Fitting a nanobody to bacterial DNA topoisomerase I

A tyrosine in a loop of the target, bacterial DNA topoisomerase I, sits where two binding loops of the starting nanobody, CDR2 and CDR3, come together. Around it lie more aromatic rings and several positively charged side chains. All structures here are modelled, so read every effect on binding as a prediction rather than a measurement.

Target sequence: MSCPECKEGYLTERRSGRGKIFFGCNRYPDCKFAAWDRPLAEPCPTCASPYLLQKFSKRDGPYVACPNKECDYRREITEQPGGPGGSPEASSAA

Starting nanobody: QVQLQESGGGLVQAGGSLRLSCAKSGRTDGLVAMGWFRQAPGKEREFVAAIFVDQGGTNYADSVKGRFTILRDKGMNTAYLQMNSLEPEDTAVYYCAAAYISDFYNRIIEFWGQGTQVTVSS

Predicted starting complex, target first:
Amino acid sequence: MSCPECKEGYLTERRSGRGKIFFGCNRYPDCKFAAWDRPLAEPCPTCASPYLLQKFSKRDGPYVACPNKECDYRREITEQPGGPGGSPEASSAA
Amino acid sequence: QVQLQESGGGLVQAGGSLRLSCAKSGRTDGLVAMGWFRQAPGKEREFVAAIFVDQGGTNYADSVKGRFTILRDKGMNTAYLQMNSLEPEDTAVYYCAAAYISDFYNRIIEFWGQGTQVTVSS
């Protein structure tokens, strides 16, 4: 995936300290883009963000959200949480 | 909380070698790389080298490729810069950096040491 910030580099998956995976631009330090969530090369339909983030909620499963803190755009990804008979709080994705 | 202490700077003749060390205290959570930058008098600070936590990948500025080598210990608490074939143009204050991911900005933020002087004489 092309880097969504500089558009000249590409994103790589790398391990940070203590092992958590992040997505960073290969052009560091010329480009300092790095995110914990996987970026999608899809512009936000509500604001000017050139990319969205793939996120996960225990309640609702996977979703897509805008990285702009002032934007509340969110789009669900088609995956059904839980099974019948669970409480709403227990309907986490498996 | 992250503190960096450089050592190993000094005066060396052109063609000589020095090894810089940087000791990092503080957390490793979110650490992605350690690196070296330098600033000569009247110039902007420039990138020299970086080494990543992940598999020890490295980046170098073109001006130092083949002459400088960045190294680290296994725990990423110490980074080293081996400087060979030094030239007078390498004279600068060398700053160690520790690079961390910021949750708020989807970018890397660096913490800096106080710097160590390297002077290369003719």

Numbering runs sequentially along each chain, not by an antibody scheme. Each trial makes two swaps in the reference, the best binder so far, and they carry forward only if the variant becomes the new reference.

Q: Binder Asp54 in CDR2 lies against target Arg14 and Arg15, and Ile101 in CDR3 against target Phe22, Ala34 and Trp36. What do Asp54Phe and Ile101Gly do?

A: The modelled interface deteriorates sharply, and the binder cannot be placed reliably. Removing a negative charge beside arginines could be responsible, as could uncovering a hydrophobic patch.

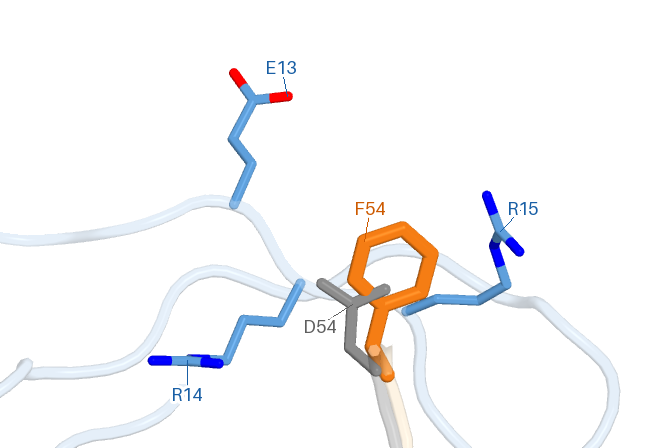
Asp54Phe near target Glu13, Arg14 and Arg15, with the old side chain gray, the new one orange and target residues blue. These views use one predicted model apiece and draw its polar contacts as dashes; a bond that most other predictions lack is treated as absent in the text.

Q: Binder Phe52 in CDR2 touches target Arg14 and Tyr28. Ile108 in CDR3 touches target Tyr28 and Ala34 and shares a backbone hydrogen bond with Lys32. How do Phe52Arg and Ile108Thr fare?

A: The variant is far inferior by the score, with no dependable pose. Both swaps take nonpolar surface from beside target Tyr28, and the new arginine may repel target Arg14.

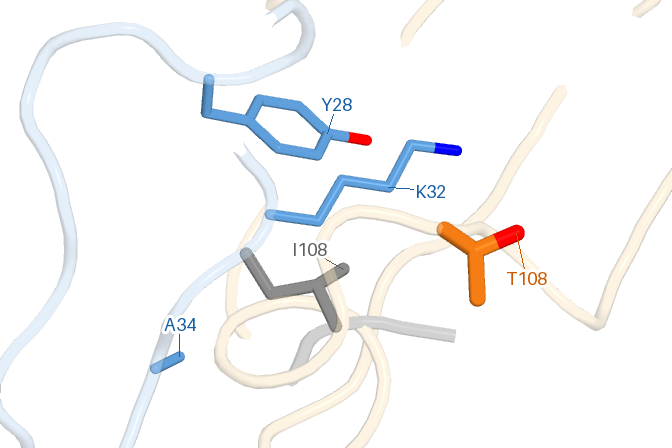
Ile108Thr near target Tyr28, Lys32 and Ala34.

Q: In CDR3, Ile101 covers the hydrophobic patch, while Asn106 touches target Ala35, hydrogen-bonds to Tyr51 and pairs backbones with Ala34. What follows from Ile101Val and Asn106Gln?

A: The modelled interface improves, and this becomes the reference. Val101 keeps the same partners. Gln106 gives up the bond to target Tyr51 but reaches Phe33 and Leu53. Binder Ser102 gains a backbone hydrogen bond to target Trp36, while framework Phe37 leaves target Pro29. Glutamine's reach may help, though neither swap is tested alone.

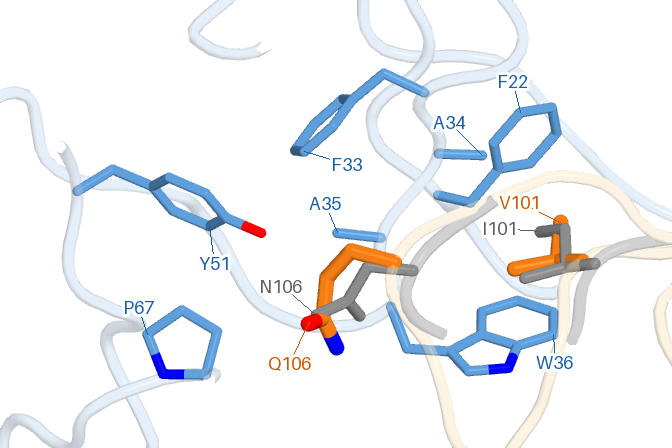
Asn106Gln and Ile101Val among target Phe22, Phe33, Trp36 and Tyr51.

Q: Through their backbones, binder Leu31 in CDR1 bonds to target Gly17 and Ser102 in CDR3 to target Trp36. What happens with Leu31Met and Ser102Tyr?

A: By the score, the result is far inferior. Met31 keeps its bond and some contacts form elsewhere, but Tyr102 only grazes target Trp36. The bulky ring may fit this part of CDR3 poorly.

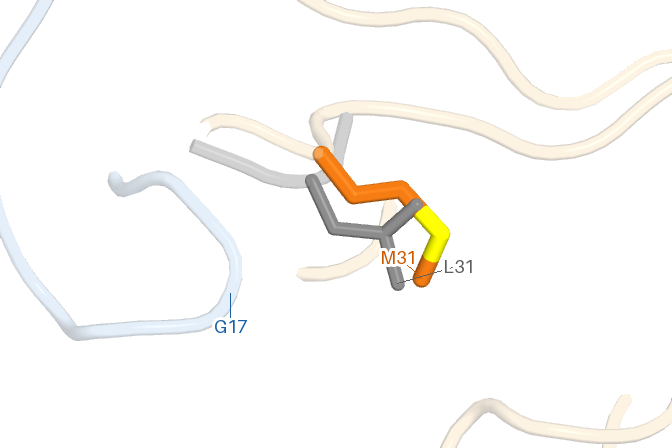
Leu31Met beside target Gly17.

Q: Binder Asp54 now forms a salt bridge with target Arg14, and Arg107 in CDR3 pairs backbones with target Ala34. What about Asp54Ser and Arg107Pro?

A: The modelled interface deteriorates greatly, leaving the binder's position uncertain. Serine has no charge, and proline restricts the backbone and lacks an amide hydrogen, so either interaction could suffer.

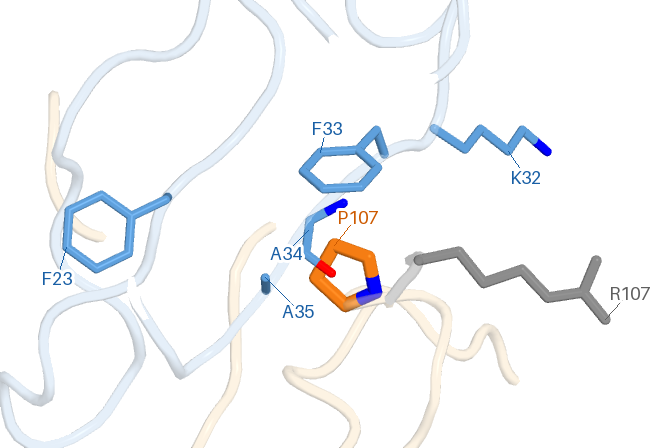
Arg107Pro near target Lys32, Phe33 and Ala34.

Q: Binder Leu31 and Arg107 hold target Gly17 and Ala34, respectively, by backbone hydrogen bonds. What comes of Leu31Ile and Arg107Leu?

A: This pair is far inferior by the score and yields no trustworthy pose. Both new residues could make those bonds in principle, so the contacts do not explain the result.

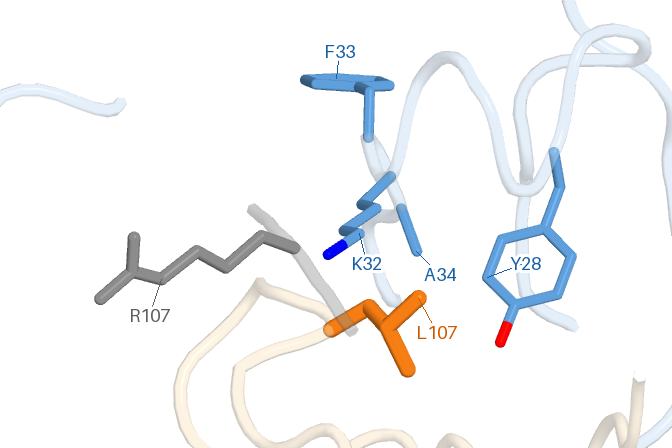
Arg107Leu near target Tyr28, Lys32, Phe33 and Ala34.

Q: Binder Phe52 rests on target Arg14 and Tyr28, while Gln106 meets target Phe33, Ala35, Leu53 and the Ala34 backbone. How do Phe52Tyr and Gln106Leu compare?

A: The modelled interface deteriorates badly. Tyr52 retains only target Tyr28, Leu106 retains only target Ala35, and binder Asp29 loses its salt bridge to target Arg18. The added hydroxyl or the branched leucine may shift the loops.

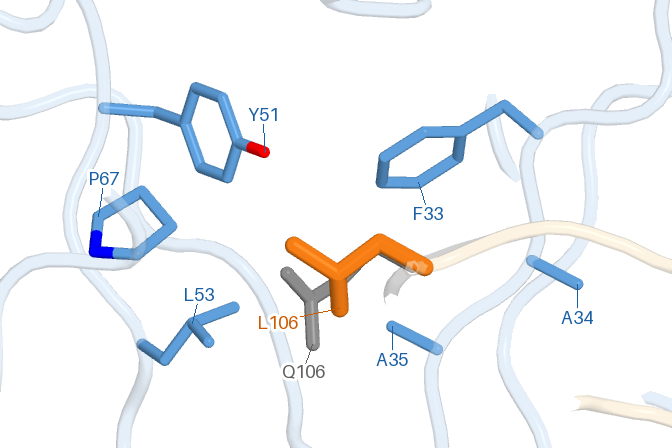
Gln106Leu among target Phe33, Ala35, Tyr51 and Leu53.

Q: In CDR3, Ser102 bonds to target Trp36, and Phe104 lies against target Lys69 and makes a backbone hydrogen bond to it. What do Ser102Arg and Phe104Ser bring?

A: The design is far inferior by the score. Arg102 hardly reaches target Trp36, and Ser104 has no lasting partner. Binder Gln106 leaves target Phe33 and Leu53, although binder Arg107 gains a salt bridge to target Glu5. Lost packing probably outweighs that gain.

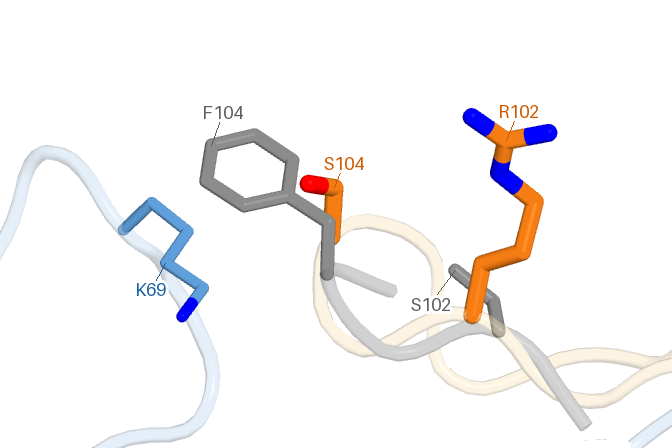
Ser102Arg and Phe104Ser with target Lys69.

Q: Binder Gln106 sits against target Phe33, Ala35 and Leu53. Glu110 in CDR3 hydrogen-bonds to target Tyr28 and forms a salt bridge with Lys32. Where do Gln106Asp and Glu110Tyr lead?

A: The modelled interface deteriorates steeply, and no reliable arrangement emerges. Plausible causes are a charge placed among nonpolar neighbours and the removal of the acid facing target Lys32.

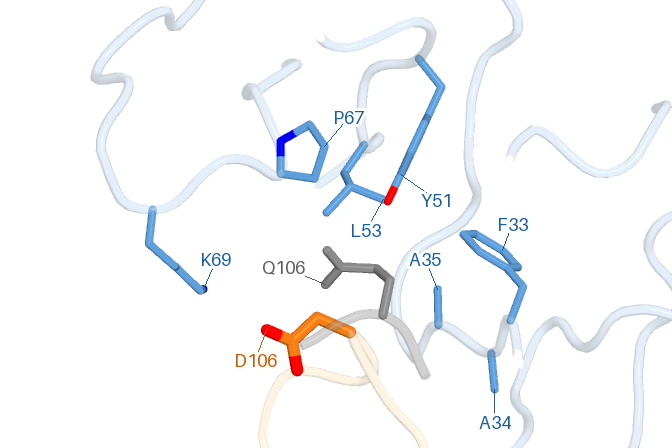
Gln106Asp near target Phe33, Ala35, Tyr51 and Leu53.

Q: Binder Phe52 spans target Arg14 and Tyr28, whereas Ala99 in CDR3 only brushes that tyrosine. What is the effect of Phe52Pro and Ala99Trp?

A: The score marks this variant as far inferior. Pro52 scarcely meets target Arg14, and Trp99 adds no real packing. Binder Asp54 stops lying against target Arg14, and Glu110 loses its bond to target Tyr28, suggesting that the whole neighbourhood is disturbed.

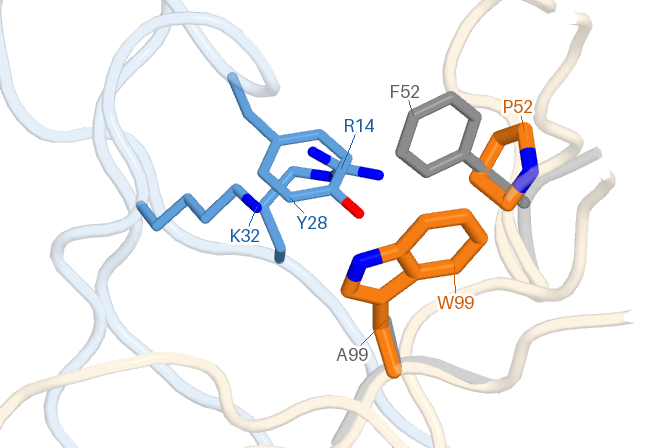
Phe52Pro and Ala99Trp with target Arg14, Tyr28 and Lys32.

Q: In CDR2, Phe52 covers target Arg14 and Tyr28, and Asn59 lightly touches target Pro29. How does the binder take Phe52Leu and Asn59Ser?

A: It is far inferior by the score and cannot be positioned with confidence. Leucine may be a poor substitute for a flat ring, though the serine could contribute.

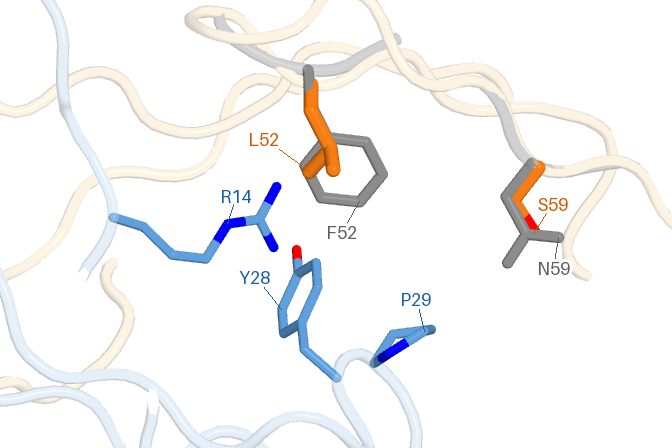
Phe52Leu and Asn59Ser with target Arg14, Tyr28 and Pro29.

Q: Binder Gly30 in CDR1 skims target Ser16, Gly17 and Trp36, while Gln106 contacts target Phe33, Ala34, Ala35 and Leu53. What results from Gly30Asn and Gln106Asn?

A: The modelled interface deteriorates. Asn30 settles on target Trp36, binder Asp29 gains a backbone bond to target Ser16, and Asn106 trades target Leu53 for a hydrogen bond to Tyr51. These contacts give no clear explanation, although glycine's flexibility or glutamine's length may matter.

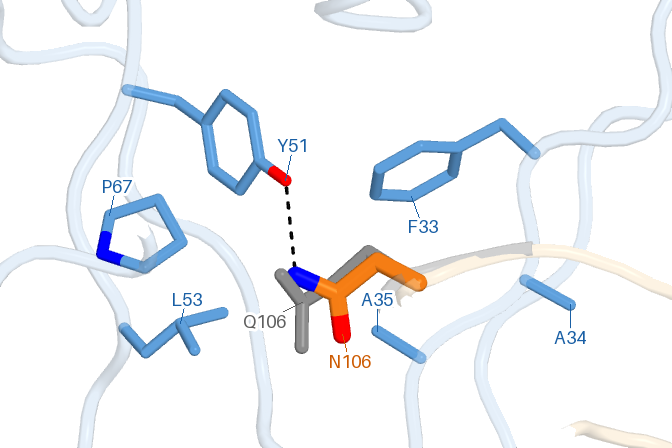
Gln106Asn among target Phe33, Ala35, Tyr51 and Leu53.

Q: Binder Asp29 in CDR1 forms a salt bridge with target Arg18, and Val101 touches target Phe22, Ala34 and Trp36. What happens with Asp29Lys and Val101Met?

A: The variant is superior by the score and becomes the reference. Lys29 loses the salt bridge and only grazes the target, while Met101 keeps the patch and adds target Ala35. Binder Phe37 returns to target Pro29, Gln106 bonds to target Tyr51, and Ser102 loses its bond to target Trp36. Long, flexible methionine may cover the patch more fully, but its contribution is not isolated.

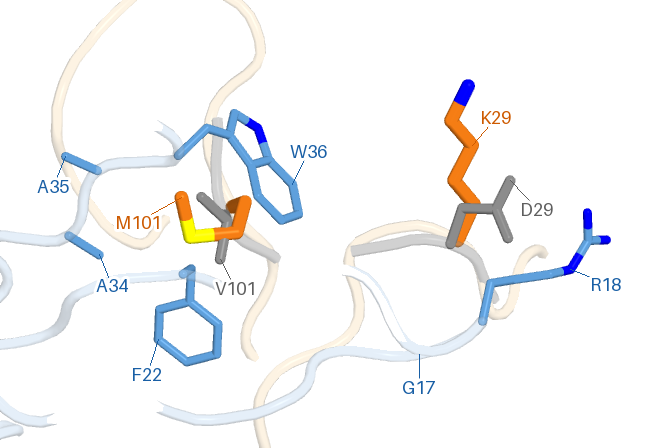
Val101Met and Asp29Lys with target Arg18, Phe22, Ala35 and Trp36.

Q: Binder Gln106 now meets target Phe33, Ala34, Ala35 and Tyr51, and Glu110 engages target Tyr28 and Lys32. What if Gln106Asn and Glu110Asp shorten each by a carbon?

A: The modelled interface deteriorates greatly. Asn106 keeps the same contacts, and Asp110 keeps its hydrogen bond and salt bridge but no longer lies along target Lys32. Binder Asp54 gains a salt bridge to target Arg14. Reach may matter, yet such small changes hardly explain so large a drop.

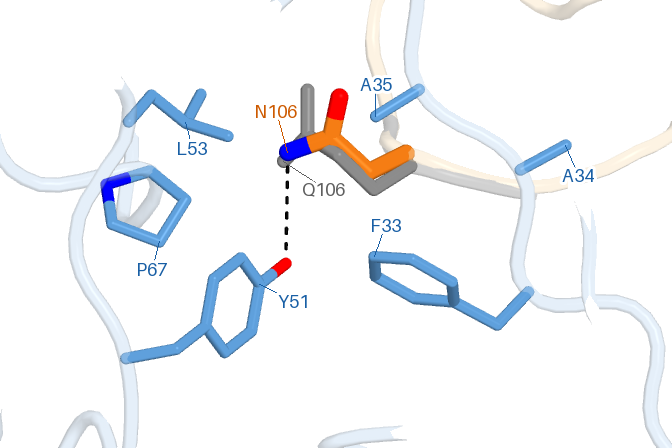
Gln106Asn beside target Phe33, Ala34, Ala35 and Tyr51.

Q: Binder Gly57 in CDR2 just reaches target Arg14, while Ile108 touches target Tyr28 and Ala34 and pairs backbones with Lys32. How do Gly57Gln and Ile108Leu fare?

A: The variant is about level by the score, so the reference stays. Gln57 hydrogen-bonds to target Arg14, Leu108 preserves isoleucine's contacts, and binder Ala99 settles against target Tyr28. A similar hydrophobic side chain seems tolerated at 108, at least in this pairing.

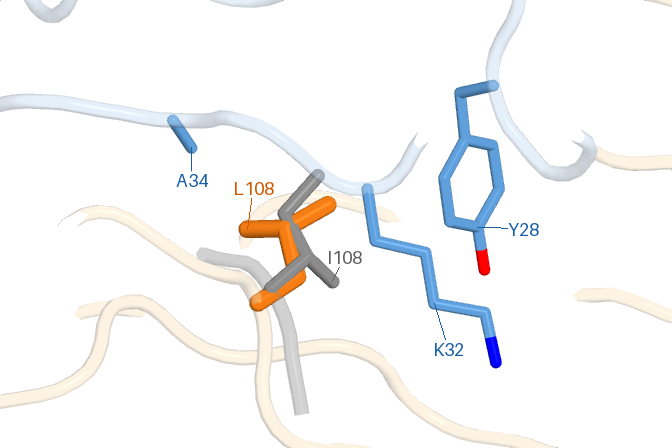
Ile108Leu near target Tyr28, Lys32 and Ala34.

Q: In CDR1, binder Thr28 rests on target Gly17, and Gly30 skims target Ser16, Gly17 and Trp36. What do Thr28Ala and Gly30Asp do?

A: By the score, they make a far inferior design. Ala28 has no stable contact, and Asp30 lies against target Trp36. Binder Gln106 loses its bond to target Tyr51, while Asp54 gains a salt bridge to target Arg14. Losing threonine's contact or glycine's freedom may be the cost.

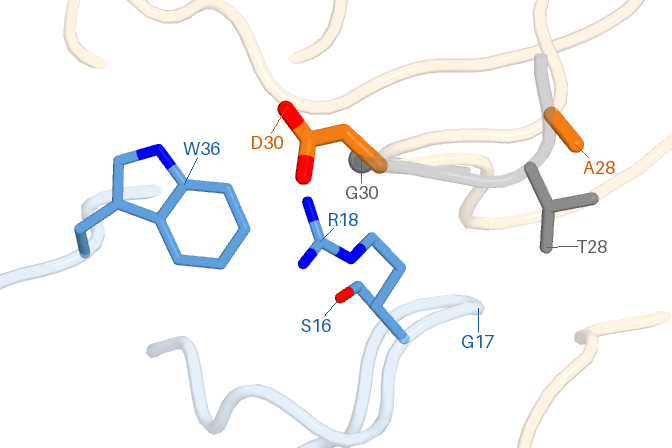
Gly30Asp and Thr28Ala with target Ser16, Gly17, Arg18 and Trp36.

Q: Binder Asp54 touches target Arg14 and Arg15. Binder Arg107 pairs backbones with target Ala34 and lies against the similarly charged Lys32. What follows from Asp54Trp and Arg107Trp?

A: The modelled interface deteriorates severely, with no credible placement. Any relief from charge repulsion is presumably outweighed by the bulky rings or the missing acid at 54.

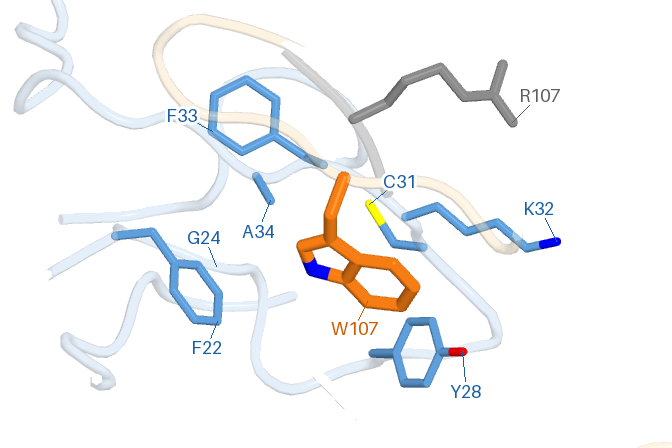
Arg107Trp near target Phe22, Tyr28, Lys32 and Ala34.

Q: Binder Phe52 still lies on target Arg14 and Tyr28, with Ala99 at the tyrosine's fringe. What comes of Phe52Met and Ala99Asp?

A: The variant is inferior by the score. Met52 keeps both partners, and Asp99 gains a hydrogen bond to target Tyr28 and a salt bridge to Lys32. Other contacts come and go, with binder Asn59 losing its bond to the target Tyr28 backbone. The lost ring or the cost of burying an acid may offset the gains.

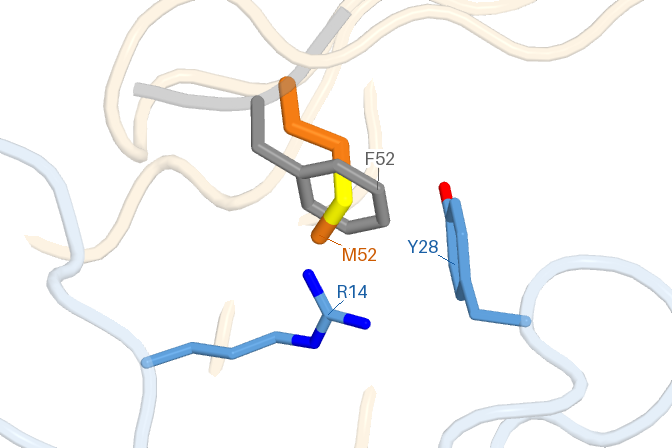
Phe52Met with target Arg14 and Tyr28.

The best design overall comes from trial 13 and carries Asp29Lys, Ile101Met and Asn106Gln. It is far superior to the start by the score, and its interface is predicted with moderate confidence.

Final nanobody: QVQLQESGGGLVQAGGSLRLSCAKSGRTKGLVAMGWFRQAPGKEREFVAAIFVDQGGTNYADSVKGRFTILRDKGMNTAYLQMNSLEPEDTAVYYCAAAYMSDFYQRIIEFWGQGTQVTVSS

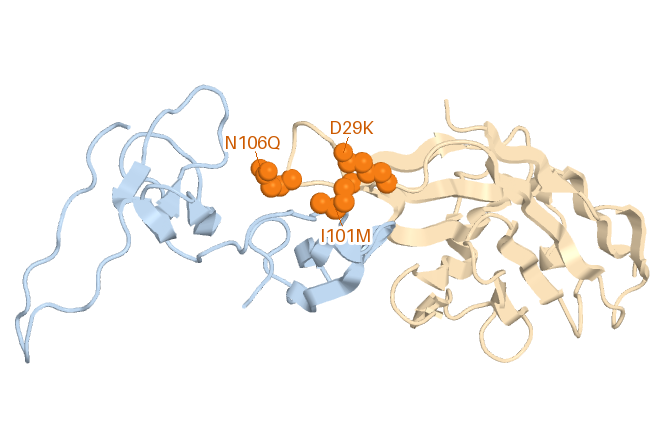
The final complex, with the target pale blue, the binder pale orange and side chains that differ from the start as orange spheres.

Because swaps come in pairs, what this target wants at any one position is an inference. In CDR3, the predictions favor a hydrophobic side chain at 101 over target Phe22, Ala34 and Trp36, with methionine in the best design, and the long, neutral glutamine at 106 beside target Phe33 and Tyr51. They favor arginine at 107 and isoleucine or leucine at 108, in a stretch that pairs backbones with target Ala34 and Lys32, and glutamate at 110 facing target Tyr28 and Lys32.

In CDR2, they favor phenylalanine at 52 against target Arg14 and Tyr28, and aspartate at 54 beside target Arg14 and Arg15. Framework Phe37 and Phe47 cover target Pro29, and CDR1 holds target Gly17, while the salt bridge from binder position 29 appears dispensable.

The predictions argue against replacing binder Phe52 or Gly30, putting bulk at 102, stripping side chains from 101 or 104, and shortening 106 and 110. An added hydrogen bond or salt bridge does not by itself signal stronger predicted binding.